A phenylalanine on a strand, with leucines and acidic side chains for neighbours, marks this site on the target, a DUF1934 family protein from Carnobacteriaceae.

Target sequence: MRKVKINFISTIKQENVLKVKKEYIGHLIEKNHCYYLRYKDAEYGKVTVKYDKVTHTITCLWENHHVKRMVFSMEYVTEMLYQLPQSHLLLDVHTMMLNVDIFEDLLKKIVFAYQLKEKDDIFGEYTIQYDIRPC

The starting design, an 86-residue minibinder: MRITVEELEEAVEEFREFAEALIAEEEVEEEDLEAFRRFLEYLMERLNEFLRQNGSEEAEEDYRRLLKEIARIVQVVEHNKAHSFQ

Here is the predicted structure of the unmutated complex.
Amino acid sequence: MRKVKINFISTIKQENVLKVKKEYIGHLIEKNHCYYLRYKDAEYGKVTVKYDKVTHTITCLWENHHVKRMVFSMEYVTEMLYQLPQSHLLLDVHTMMLNVDIFEDLLKKIVFAYQLKEKDDIFGEYTIQYDIRPC
Amino acid sequence: MRITVEELEEAVEEFREFAEALIAEEEVEEEDLEAFRRFLEYLMERLNEFLRQNGSEEAEEDYRRLLKEIARIVQVVEHNKAHSFQ
């Protein structure tokens, strides 16, 4: 377990392009073939970002979010559940790009882009970037 | 009393306007975010009642369309404004 500073950049592309930047203090854990990035967000609570080096997949878990879990893979389409009061949406996650930078066994950067779709209907387009450094 | 799709579309537009106002502010009070969540809850109650009152394929299509619109608005607000209190 290592304490890290996290720079988070998130872009939502719908009618307009919206970009959000955040900074967190969190922890990086390497166990088996996986990296686990853990931090707290003021709105979402505990967040876990897991990178599996063997499968080249990202799994995100949010404590307090309309989306509890998402999986990103260049190899297959995944499903996610978007929770709303008294309802939900099932959406397909199409990962368009997934790049991970590991330098000297330290996870330095994660960048991925995806589309959420219902059948052929594009719900939205997204890009997520994490820059991670020891602190 | 029957809820019309036009009434729901108007309510979703009001919700969007509220969301846009939140996004435009540099600092948003916790009170305003709570009002947004209450508006969302009210809107979802109205949307689900509309579907319950109407069993047609047209109503189901309108329900799904409006549900996606609401979800997009919510996603943008949460994504953009969660950090404004920091």

Every structure and outcome here reflects how a predictive model sees the interface, and none comes from an experiment.

That phenylalanine is the target's Phe123. At the start, the binder's third helix lays Lys68, Ala71 and Arg72 against it, while the second helix rests on target Pro85. Each step makes changes to the template, meaning the best design so far, and is judged against it.

Problem: What does L40R+L67I+K68M+R72E do to the starting design?

Solution: Computed binding goes down sharply. The model cannot place this variant reliably, so only the old contacts offer clues. Binder Leu40 and Leu67 normally meet nonpolar target residues, Lys68 forms salt bridges with target Glu118 and Asp121, and Arg72 lies on Phe123. Removing positive charge and adding an acid near this acidic patch may be costly, though no change is tested alone.

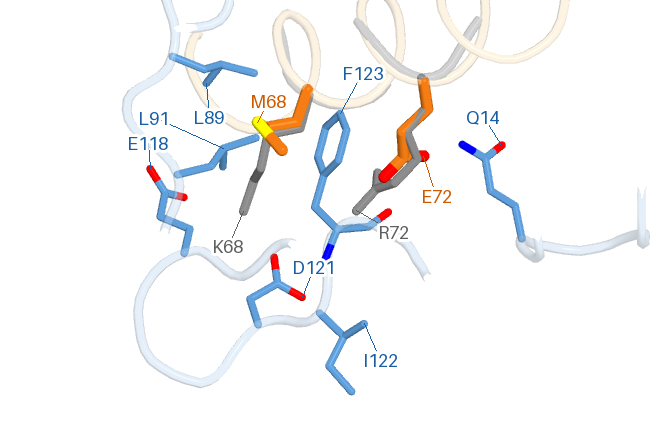
K68M+R72E laid onto the template's pose near target Glu118, Asp121 and Phe123, with old side chains gray, new ones orange and target residues blue. In every panel, a dashed line is a polar contact in that particular model; only those that persist from model to model count as bonds in the text.

Problem: How does R37E+L67A+R72Y+Q75R fare?

Solution: Predicted binding is greatly reduced. Shortened to alanine, binder position 67 keeps target Leu89 but loses Leu84. The new Tyr72 still covers target Phe123, without arginine's hydrogen bond to its backbone. Binder Arg75 gains a hydrogen bond to target Tyr114 while giving up the one to Tyr82. Thinner packing and lost hydrogen bonds could both contribute.

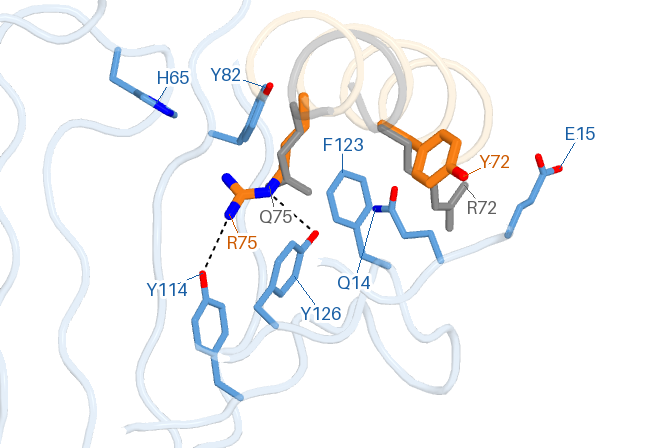
Q75R+R72Y with target Tyr82, Tyr114, Phe123 and Tyr126.

Problem: What follows from the aromatic changes R37F+L67Y?

Solution: The design is much less likely to bind, by the model. Binder position 37 has no lasting contact in either form. Tyr67 reaches further than leucine, hydrogen bonding to the target backbone at Tyr82, His88 and Leu89, while binder Asn48 loses a bond to target Gln86. The added contacts do not explain the drop, though the ring may be too bulky here.

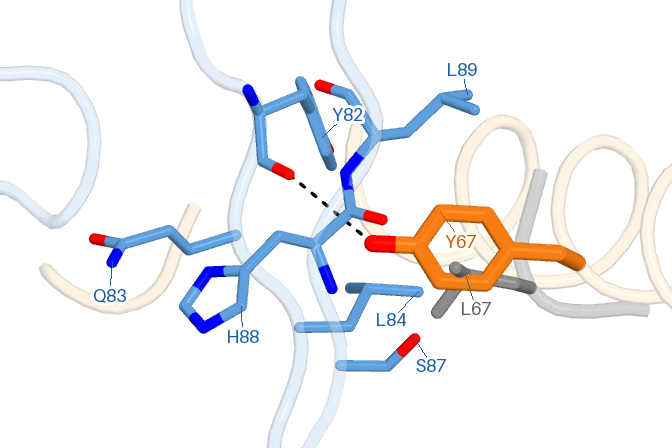
L67Y among target Tyr82, Leu84, His88 and Leu89.

Problem: What happens with R64H+Q75M, both in the third helix?

Solution: Computed binding goes up, and this design becomes the template. Binder His64 replaces a salt bridge to target Glu118 with a hydrogen bond and packing. Met75 trades glutamine's hydrogen bonds for a place against target Tyr82, Leu116 and Phe123. A flexible, nonpolar side chain plausibly suits that greasy cluster, although the credit belongs to the pair.

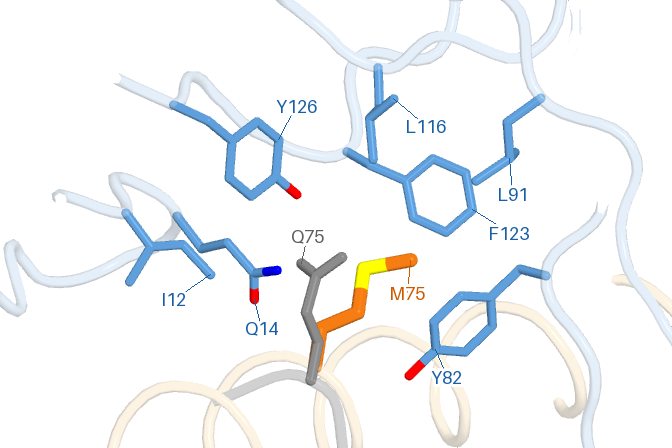
Q75M beside target Tyr82, Leu116 and Phe123.

Problem: How does the template respond to E45I+R72I+N80H?

Solution: The step is predicted to be deleterious. Binder Ile72 stays on target Phe123 but lacks arginine's hydrogen bonds to the backbone of Ile122 and Phe123. Binder position 80 lets go of target Leu18, and Lys68 slips off target Leu89. Position 45 only grazes the target either way, so the cost more probably lies in the third helix.

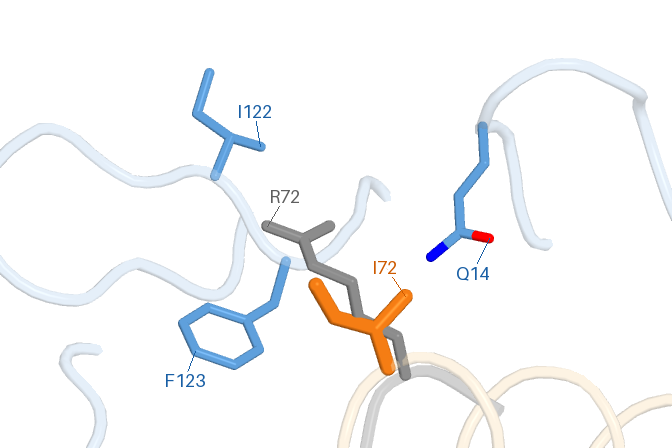
R72I with target Gln14, Ile122 and Phe123.

Problem: And what of R72K+F85M?

Solution: Predicted binding is essentially unchanged, and the template stays. Binder Lys72 keeps the contact with target Phe123, while Met85 in the tail loses phenylalanine's contact with target Lys22. Lysine gives up the same backbone hydrogen bonds as isoleucine, which suggests they are dispensable. A long, positive side chain may be what matters at position 72.

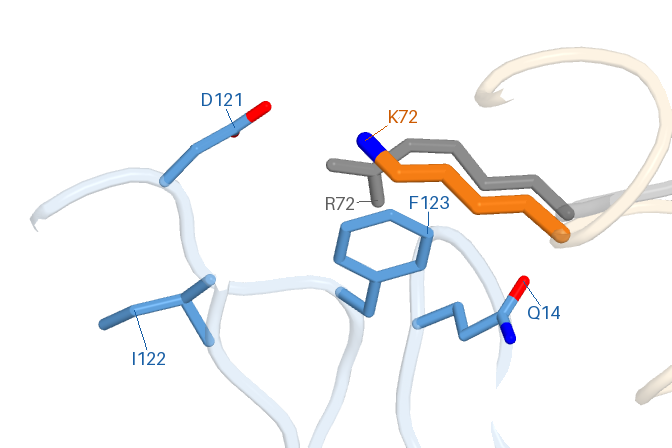
R72K near target Asp121, Ile122 and Phe123.

Problem: Where does E41L+E45N+K68M+F85H lead?

Solution: Computed binding goes down. Binder Met68 preserves lysine's packing against target Leu89 and Phe123 but cannot form its salt bridges to Glu118 and Asp121. In the second helix, Leu41 hardly reaches target Pro85, and Asn45 gains a hydrogen bond to target Gln86. The missing charge at position 68 is a reasonable suspect among these changes.

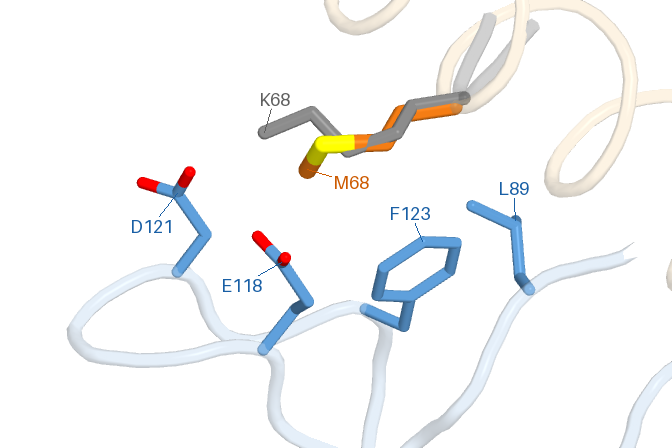
K68M with target Leu89, Glu118, Asp121 and Phe123.

Problem: What is the effect of E20D+E45A+V74L+M75R?

Solution: The model finds this variant less likely to bind. Binder Arg75 hydrogen bonds to target Tyr114 and Tyr126 but abandons methionine's contacts with Leu116 and Phe123. Binder Leu74 meets target Tyr82 in place of Leu84, while positions 20 and 45 have little contact to lose. The new polar bonds seem a poor exchange for nonpolar packing.

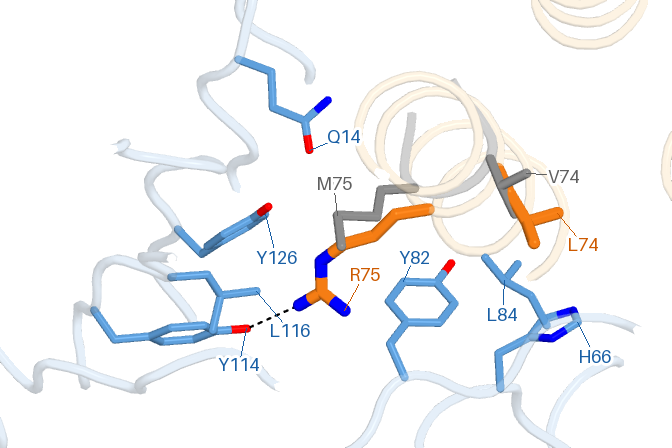
M75R+V74L amid target Tyr82, Leu84, Tyr114, Leu116 and Tyr126.

Problem: How does L40M+L67A+A82V compare with the template?

Solution: It is predicted to be strongly deleterious. Binder Ala67 only skims target Leu84 and Leu89, where leucine sits against both. Met40 keeps target Pro85 but swaps Leu84 for His66, and Val82 in the tail finds no stable partner. Both steps containing L67A fall steeply, which points to a need for leucine's reach.

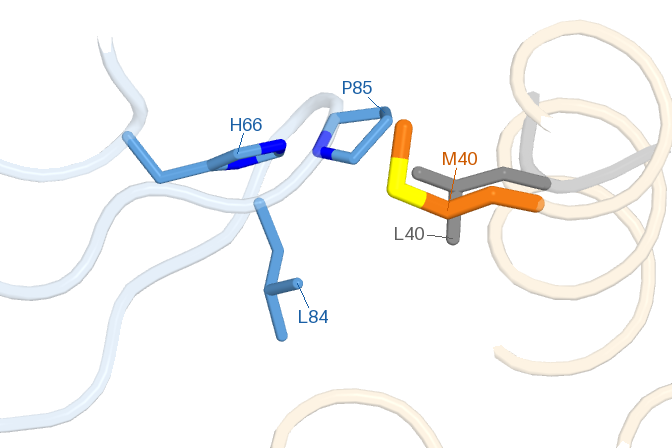
L40M next to target His66, Leu84 and Pro85.

Problem: What comes of K68R+V74A?

Solution: Predicted binding is reduced. Binder Arg68 retains the salt bridges to target Glu118 and Asp121 but leaves Leu89, and binder His64 loses its hold on Glu118. Ala74 falls short of target His66 and Leu84, which valine touches. Either charge alone is insufficient at position 68, or the smaller residue at 74 leaves a gap, or both.

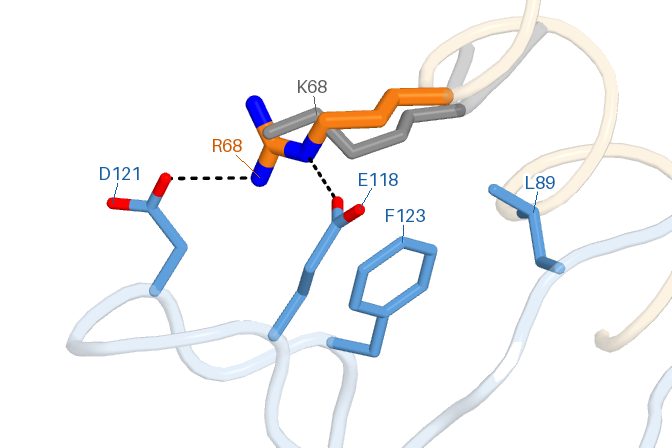
K68R beside target Leu89, Glu118 and Asp121.

Problem: What does the model make of R37K+N48H+H64R+V74L?

Solution: Computed binding goes down. Binder Lys37 lacks arginine's salt bridge to target Glu43, His48 keeps a bond to the backbone of target Gln86, and Arg64 restores the original pairing with target Glu118. Binder Leu74 again moves from target Leu84 to Tyr82. That recurring shift hints that valine fits better, but the other changes may share the blame.

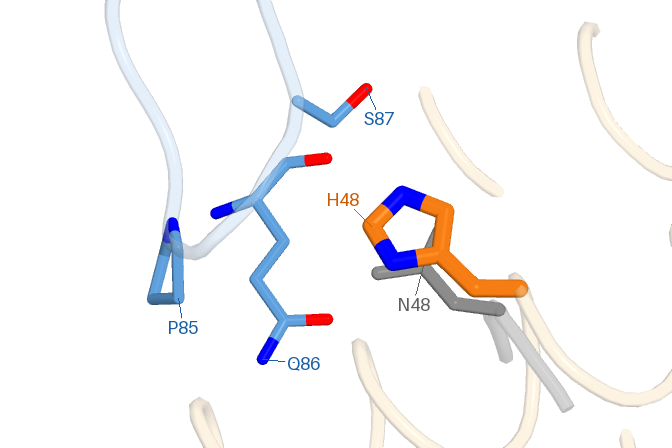
N48H with target Pro85, Gln86 and Ser87.

Problem: What happens when N48H+A82G+S84Q alters the second helix and the tail?

Solution: Predicted binding is improved, and all three changes enter the template. Where binder Ser84 has no settled contact, Gln84 lies against target Tyr44 and His65 and hydrogen bonds to the backbone of Asn64 and His66. Its own backbone bonds to target Glu43. Binder Gly82 may help the tail turn into place, and His48 only brushes target Gln86. The newly anchored tail is the likeliest explanation, though it is not isolated.

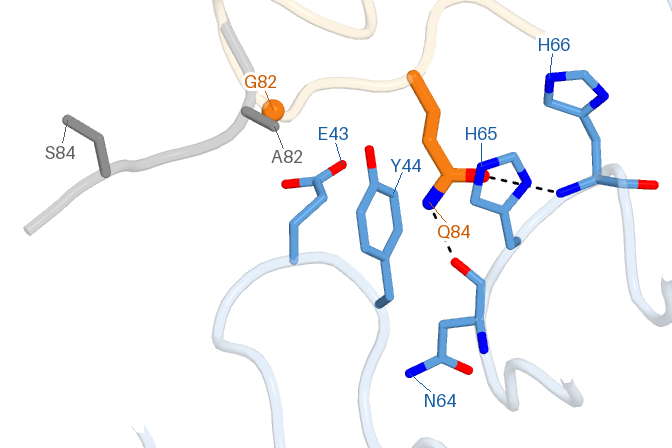
S84Q+A82G, with the old binder laid onto the new pose, near target Glu43, Tyr44, Asn64, His65 and His66.

Problem: How does F15L+E41R+E45A+Q86N turn out?

Solution: The step is predicted to be beneficial and is carried forward. Binder Arg41 rests on target Pro85 as glutamate does, and Asn86 stays against target His66 and Gln83 while losing a hydrogen bond. Binder Leu15 and Ala45 make little or no contact. Elsewhere, binder Glu78 gains packing on target Tyr82 and Gln84 a bond to target Glu43. These small shifts give no clear explanation, though shedding negative charge might help.

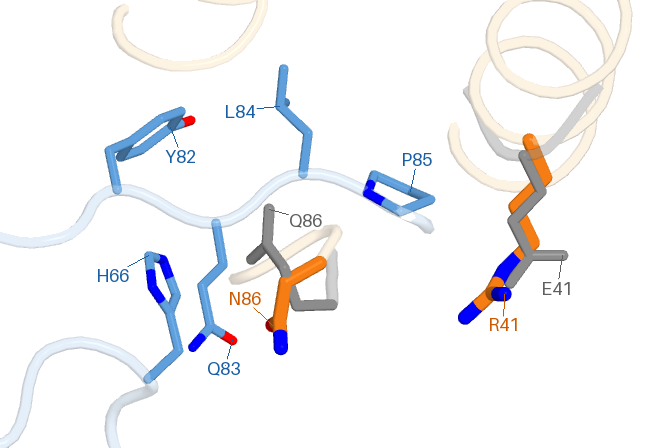
Q86N+E41R with target His66, Gln83 and Pro85.

Problem: What results from H48E+H79Y+H83M+Q84K?

Solution: Binding becomes far less likely, by the model. Binder His79 hydrogen bonds to target Ser10 and nestles among Thr11, Ile12, Val20 and Tyr126. Tyrosine keeps only Ile12 and Tyr126 of these, bonding to Tyr114 instead. Binder Lys84 scarcely touches the loop that glutamine grips, and Glu48 moves from target Gln86 to Ser87. Disrupting the polar networks at positions 79 and 84 probably accounts for much of the loss.

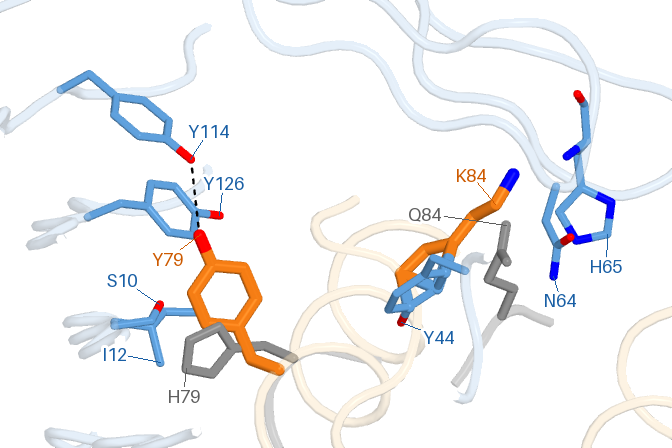
H79Y+Q84K with target Ser10, Ile12, Asn64, His65 and Tyr114.

Problem: What do the acidic tail changes G82E+Q84E bring?

Solution: Computed binding goes down steeply. Binder Glu82 gains a salt bridge to target Lys22 and a hydrogen bond to Tyr44, but sits near the like charge of Asp41. Glu84 loses glutamine's whole network. Glutamate is similar in shape, yet its side chain cannot donate hydrogen bonds and may be repelled by target Glu43, so the neutral amide appears important.

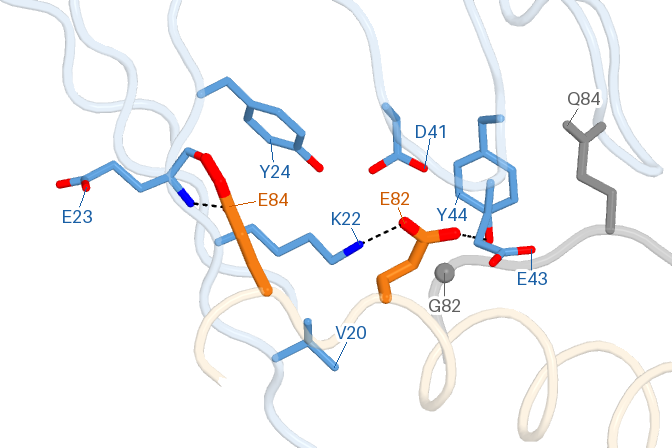
Q84E+G82E, with the old binder laid onto the new pose, near target Lys22, Asp41, Glu43 and Tyr44.

Problem: How does the design respond to M44Q+K68E+A71R+E78Y?

Solution: Predicted binding is severely reduced, and no trustworthy arrangement of the complex emerges. In the template, binder Met44 covers target Pro85, Ala71 sits against target Tyr82 and Phe123, and Glu78 hydrogen bonds to that same tyrosine. Reversing the charge of Lys68 would set an acid against target Glu118 and Asp121, and arginine at 71 could crowd the rings. Either is a plausible cause.

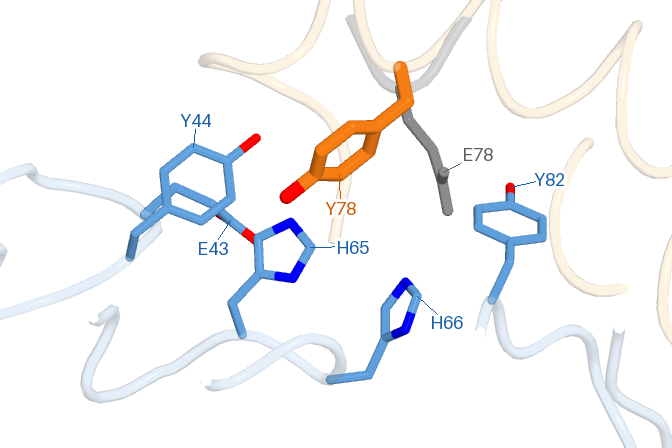
E78Y laid onto the template's pose beside target Tyr44, His66 and Tyr82.

Problem: What does L40M+I70T+A71R+V74S do?

Solution: The combination is predicted to be highly deleterious, and the model again fails to settle on a placement. Threonine and serine put polar groups where binder Ile70 grazes and Val74 touches target Leu84. A71R recurs from the previous step, which suggests, without proving, that there is little room between the helix and the target's aromatic rings.

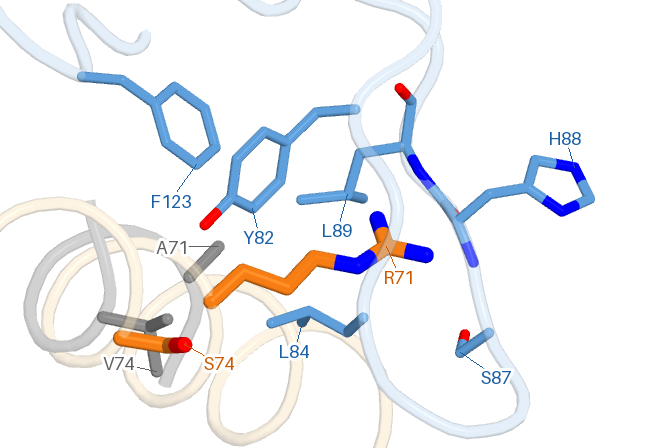
A71R+V74S laid onto the template's pose near target Tyr82, Leu84 and Phe123.

The best design overall carries R64H+Q75M, N48H+A82G+S84Q and F15L+E41R+E45A+Q86N. Its predicted binding is greatly improved over the start, and the model is confident of its interface.

Final sequence: MRITVEELEEAVEELREFAEALIAEEEVEEEDLEAFRRFLRYLMARLHEFLRQNGSEEAEEDYHRLLKEIARIVMVVEHNKGHQFN

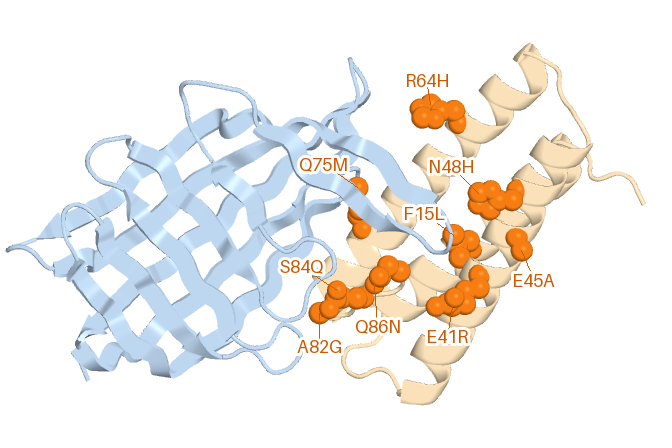
The whole final complex, with the target pale blue, the binder pale orange and side chains that differ from the start as orange spheres.

For this target, the predictions favor a third helix with a closely fitted nonpolar face: Leu67 on target Leu89, a small Ala71 against Tyr82 and Phe123, Val74 on Leu84, and a flexible Met75 reaching Leu116. Beside that face, they favor binder Lys68 pairing with target Glu118 and Asp121, His64 meeting Glu118, and arginine or lysine at 72 over Phe123. The second helix covers target Pro85 with Leu40, Arg41 and Met44. Polar anchors complete the interface, with binder His79 at target Ser10 and a neutral glutamine at binder position 84 bonding to the backbone of target Asn64 and His66.

Because the changes come in groups, each preference is an inference. On that footing, the predictions argue against removing positive charge at binder positions 68 or 72, shrinking or enlarging 67 or 74, putting arginine at 71 or 75, placing tyrosine at 79, and giving 84 a charge of either sign.